An arginine on a loop of Sciscionella dihydrofolate reductase stood out in the site addressed by this nanobody, ringed by binder side chains beside a largely hydrophobic pocket.

Target sequence: MTEIGLVAAVAENGVLGDRGGMPWKLPGDLARFKRFTLGHPIIMGRRTFESIGRPLPGRRNLVLSMGSGDPRVEWFSSLDQAVAAAGPGRAFVIGGATVYRAALPFADLVHLTRVHASPEGDTVWEPDLSAFTLAESTRYTEDEIPCTVELYRR

Starting nanobody: EVQLLESGGGLVQPGGSLRLSCAASGRTSGIYSLAWFRQAPGKERELVSEITDDGRTYYADSVKGRFTISRDNSKNTLYLQMNSLKPEDTAVYYCNALTANGYIFRNYWGQGTLVTVSS

All structures and binding effects described here were computed, not measured. Residues are numbered sequentially along each chain, not by an antibody scheme, making that arginine target R54. Each candidate was compared with its parent sequence, the best design so far.

## Candidate 1: D53N

The CDR2 mutation D53N was predicted to impair engagement severely. Binder D53 had formed a salt bridge with target K34, and the variant could not be placed reliably. Asparagine keeps the shape of aspartate without its charge, suggesting that charge mattered here.

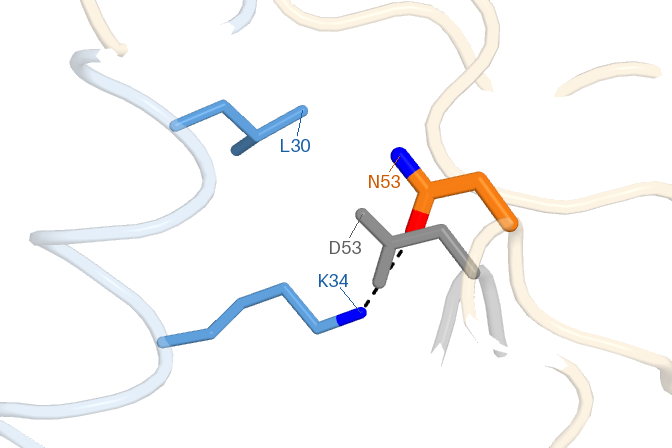
D53N near target L30 and K34, with the old side chain gray, the new one orange and target residues blue. Only one of the repeated predictions is pictured each time, with dashes for its possible hydrogen bonds; some don't hold up in repeat predictions, and the text doesn't count them.

## Candidate 2: S29A and L98Y

Predicted affinity fell sharply following S29A and L98Y. In CDR1, S29 had only grazed target K25, whereas CDR3 residue L98 had rested against target I52 and R54. No dependable complex emerged. Tyrosine may have crowded that space, but neither mutation was tested alone.

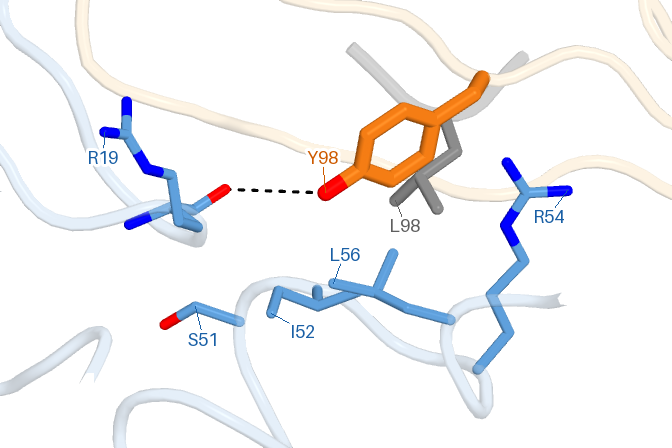
L98Y beside target I52, R54 and L56.

## Candidate 3: R56D and F105L

With R56D and F105L in place, modelled engagement was far worse than the parent's. CDR2 residue R56 had lain against target L38, and CDR3 residue F105 against target F33, I52 and L56. The binding geometry became uncertain, and this pair alone could not show which mutation was responsible.

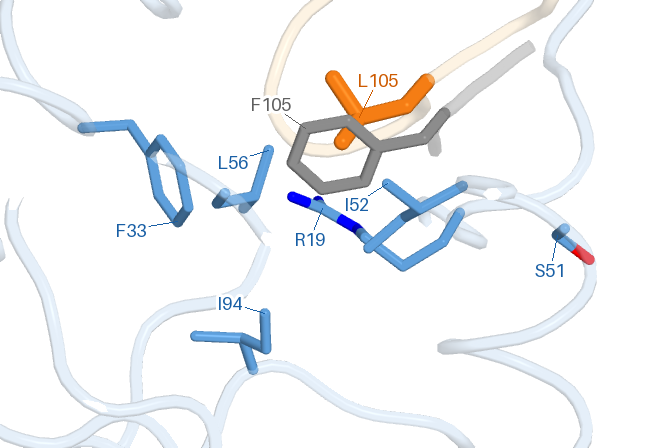
F105L among target F33, I52 and L56.

## Candidate 4: E50D

The binder with E50D in CDR2 was predicted to underperform the parent sequence. The shorter acid kept the salt bridge to target R54, but other contacts shifted: binder L47 met R54, for example, while binder Y32 left target F33. Shorter reach may have forced a less favorable fit.

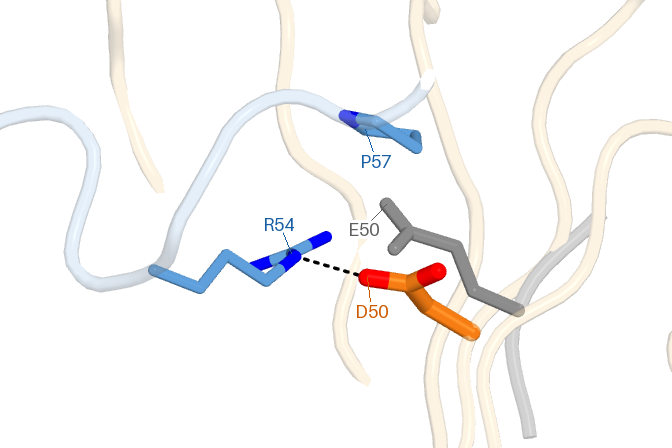
E50D with target R54 and P57.

## Candidate 5: N96Q

The N96Q variant was computed to be much the weaker binder. At the base of CDR3, N96 had hydrogen-bonded to target R54. Glutamine gave no convincing arrangement, perhaps because its extra methylene pushed the amide out of position.

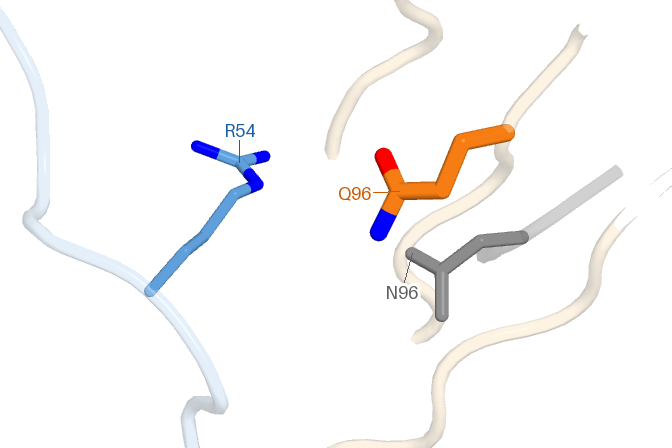
N96Q next to target R54.

## Candidate 6: R106Y

For predicted binding, R106Y was highly detrimental. CDR3 residue R106 had hydrogen-bonded to the backbone of target G20. The variant's placement was unresolved, and a rigid ring may have suited this loop poorly.

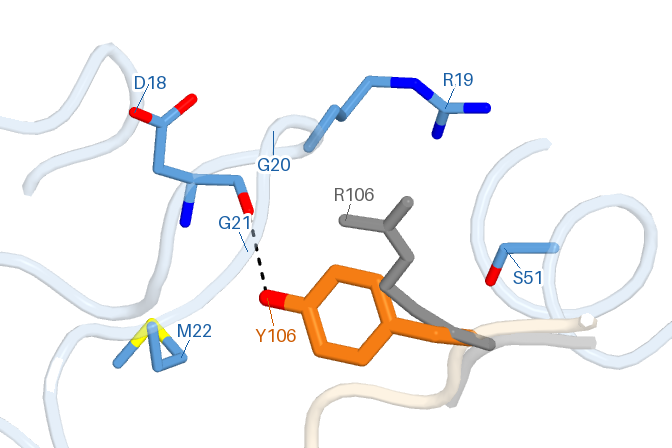
R106Y near target R19, G20 and S51.

## Candidate 7: N101D

Engagement was expected to be preserved with N101D. This CDR3 position only brushed target M22 and W24 before and after, which may explain its tolerance. Binder R27 lost its salt bridge to target E144, and binder Y32 its contact with target F33, without evident cost. The parent was retained.

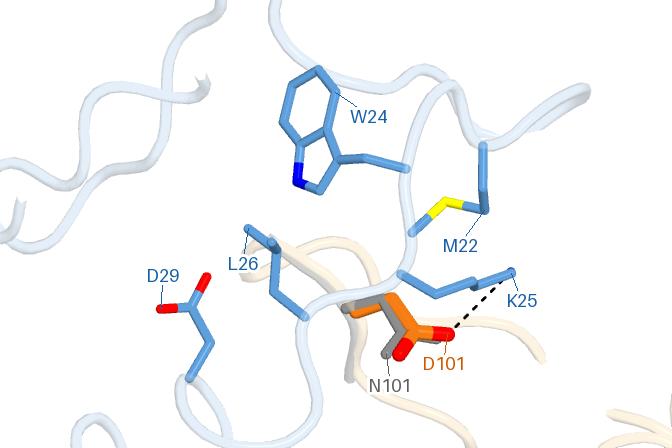
N101D near target M22, W24, K25 and D29.

## Candidate 8: R56D

Predicted affinity increased following R56D alone, and the mutation was carried forward. The position exchanged packing against target L38 for a salt bridge to target K34. That lysine also gained a hydrogen bond from binder T52 while releasing binder D53. An acid plausibly suited this positive neighborhood better, and by inference F105L had spoiled candidate 3.

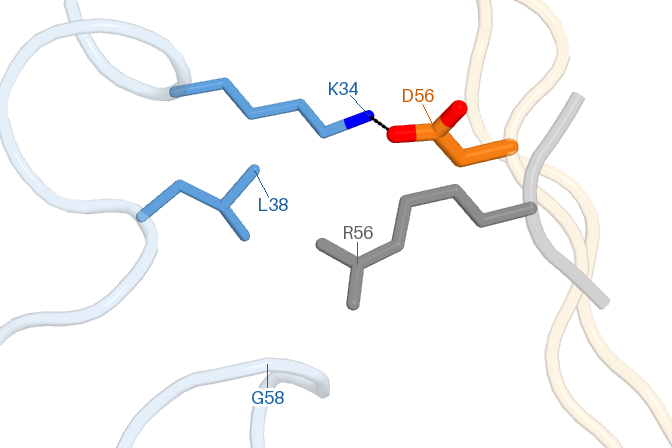
R56D with target K34 and L38.

## Candidate 9: G30N and F105Q

With G30N and F105Q, the target was engaged far worse in the prediction. CDR1 residue G30 had made only glancing contacts, while binder F105 had nestled against target F33, S51 and I52. No trustworthy structure resulted. Replacing the ring with a polar amide was a likely cause, though not an isolated one.

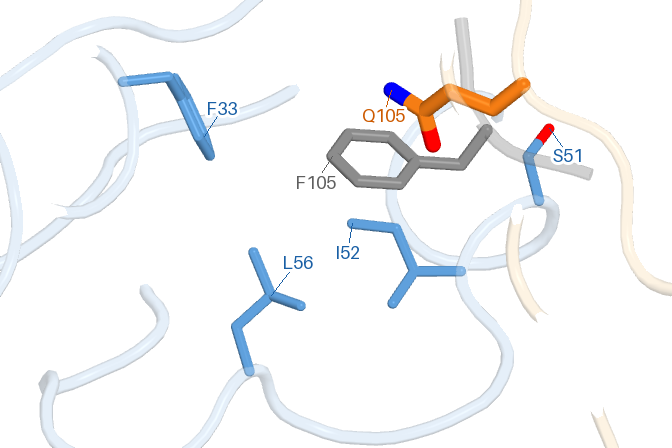
F105Q laid onto the earlier design's pose, near target F33, I52 and L56.

## Candidate 10: S33D

The binder with S33D fell far short of the parent's computed binding. CDR1 residue S33 had hydrogen-bonded to target R54, and aspartate left the docking uncertain despite its complementary charge. Binder E50 already paired with that arginine, so another acid may have brought crowding or repulsion.

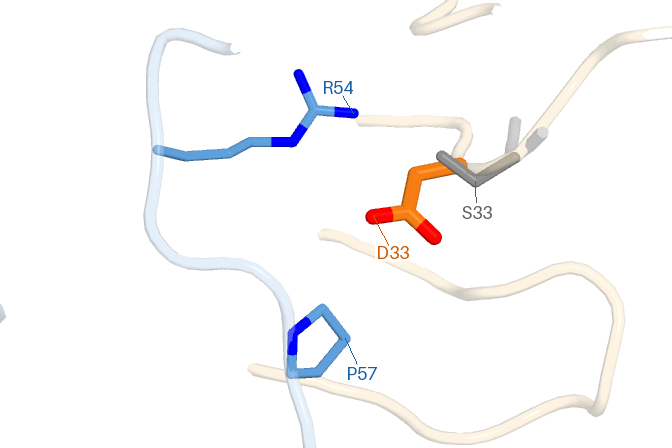
S33D beside target R54 and P57.

## Candidate 11: T52E

The T52E variant was the stronger predicted binder and became the parent sequence. In CDR2, threonine's hydrogen bond to target K34 gave way to a salt bridge. Glutamate's charge and reach probably complemented this basic patch.

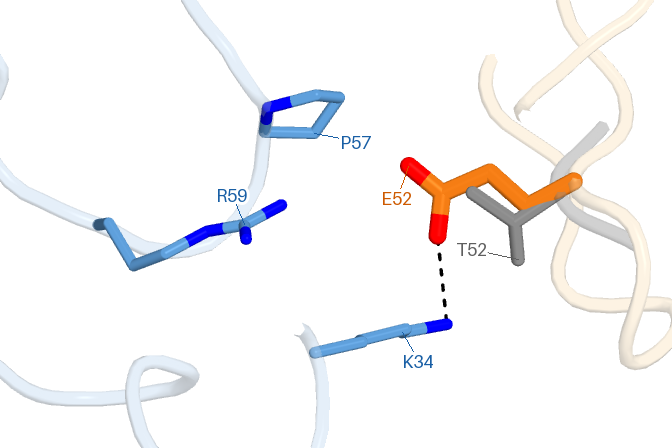
T52E with target K34, P57 and R59.

## Candidate 12: G30N and Y32V

Together, G30N and Y32V were strongly detrimental to modelled binding. Binder G30 had scarcely met the target, but its CDR1 neighbor Y32 had contacted target F33 and hydrogen-bonded to target R59. No clear binding mode remained. Valine lacks both ring and hydroxyl, although G30N, present in both this pair and candidate 9, could have contributed.

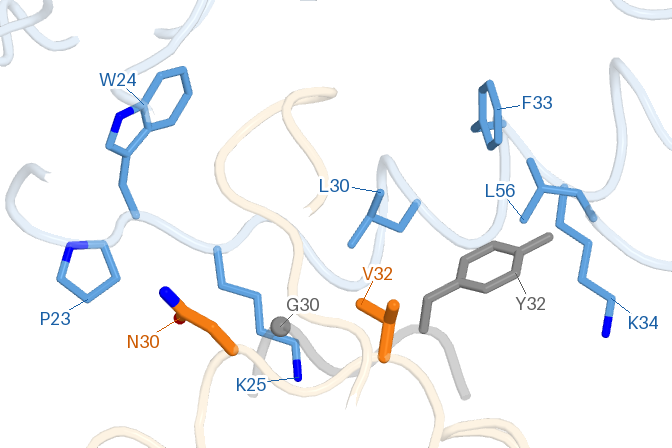
Y32V and G30N near target K25, L30, F33 and K34.

## Candidate 13: Y103R

On taking Y103R, the binder was predicted to keep its engagement, and the parent stood. CDR3 residue Y103 had filled the pocket lined by target V7, A8, A9, L30 and F33, hydrogen-bonding to target D29. Arginine formed a salt bridge with D29 and lay against target F33 and I94, apparently offsetting the lost packing.

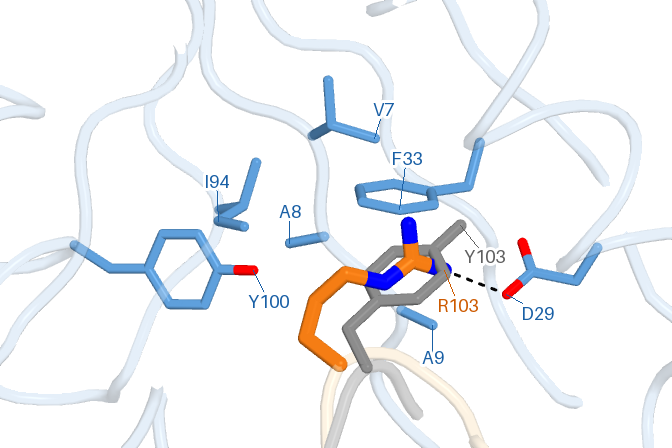
Y103R among target V7, A8, A9, D29, F33 and I94.

## Candidate 14: D53N and A100L

Computed affinity rose following D53N and A100L, and both were kept. In CDR3, leucine retained alanine's contact with target L30 and also reached target F33. Binder D53 had no stable partner by now, whereas N53 settled against target L30. Added packing may have outweighed the loss of CDR1 contacts with target E144, but credit could not be divided. Unlike in candidate 1, binder E52 and D56 now held target K34, probably making the charge of D53 dispensable.

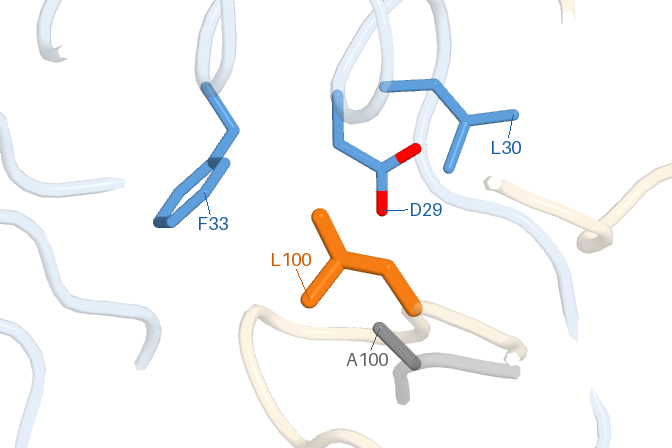
A100L beside target D29, L30 and F33.

## Candidate 15: R106K

With R106K in place, predicted engagement equaled that of the parent, which was retained. Binder R106 had hydrogen-bonded to the backbone of target R19, while lysine merely skimmed target G20 and S51. Given the tyrosine result, flexibility or positive charge seemed more important than that bond.

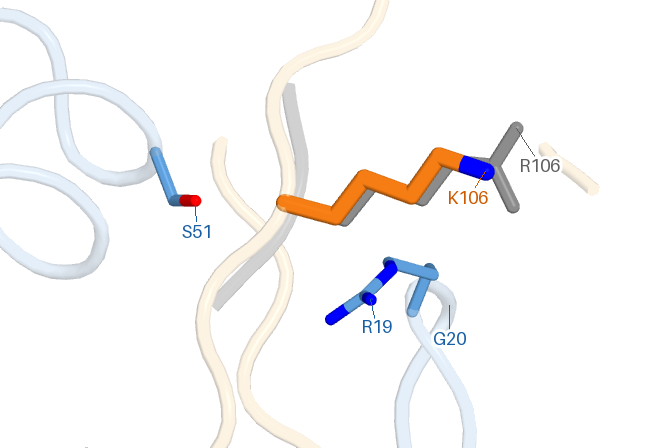
R106K near target R19, G20 and S51.

## Candidate 16: Y58F and F105S

The binder with Y58F and F105S was predicted to underperform the parent badly. CDR2 residue Y58 had leaned on target P57, and binder F105 on target F33, S51, I52 and L56. The complex could not be modelled with confidence. Y58F preserved a ring, making F105S the likelier, though unproven, cause.

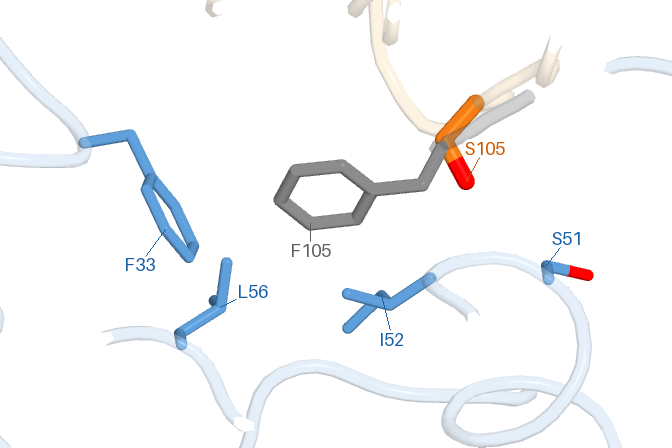
F105S laid onto the earlier design's pose, near target F33, S51, I52 and L56.

## Candidate 17: G30H

The G30H variant was computed to bind neither more strongly nor more weakly, and was not adopted. Where glycine had grazed target L30, histidine hydrogen-bonded to the backbone of target W24 and contacted target K25. The contacts did not explain the absence of a gain.

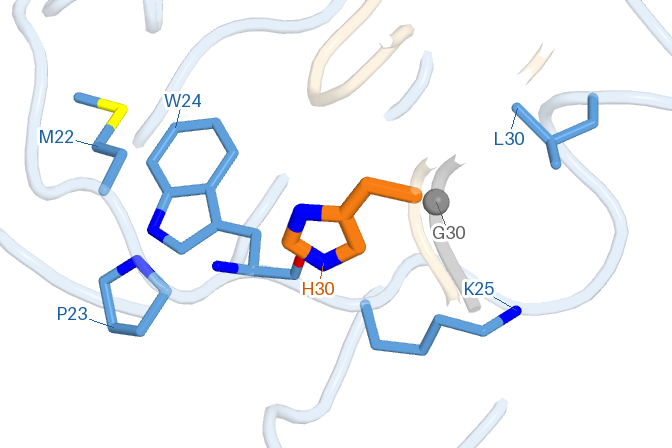
G30H with target W24, K25 and L30.

## Candidate 18: R27Q

As far as predicted binding went, R27Q was neutral, leaving the parent unchanged. CDR1 residue R27 had hydrogen-bonded to the backbone of target P23. Glutamine found no lasting partner, suggesting that this bond contributed little.

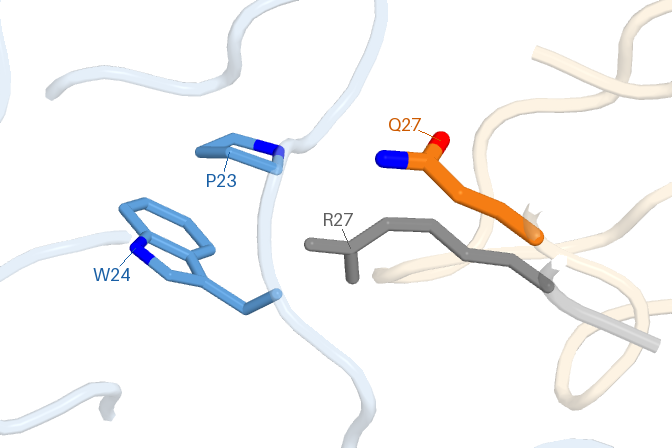
R27Q near target P23 and W24.

## What the predictions favored

The best design was candidate 14, carrying T52E, D53N, R56D and A100L. Its interface was modelled confidently, and its predicted binding far exceeded that of the starting nanobody.

Final sequence: EVQLLESGGGLVQPGGSLRLSCAASGRTSGIYSLAWFRQAPGKERELVSEIENDGDTYYADSVKGRFTISRDNSKNTLYLQMNSLKPEDTAVYYCNALTLNGYIFRNYWGQGTLVTVSS

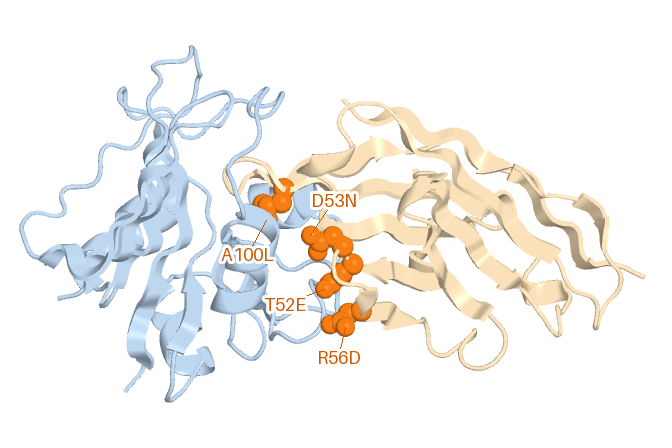
The final complex, with the target pale blue, the binder pale orange and the side chains changed from the start as orange spheres.

The predictions favored acids at binder positions 52 and 56 facing target K34, with E52 also reaching target R59 and binder D54 joining the pairing with K34. Around target R54, they favored precise geometry: binder S33, E50 and N96, supported by L98 and N107. Shortening the acid, lengthening the amide at 96 or adding an acid at 33 all lowered predicted binding.

The hydrophobic surface of target L30, F33, I52 and L56 was best served by binder Y32, L98, L100 and F105, although that evidence came from paired mutations. Every candidate lacking the ring at 105 fared far worse, making its removal a change to avoid. Binder position 103 accepted tyrosine or arginine, each combining packing with a polar bond to target D29, while position 106 accepted arginine or lysine but not tyrosine. Single changes at binder positions 27, 30 and 101 made little predicted difference.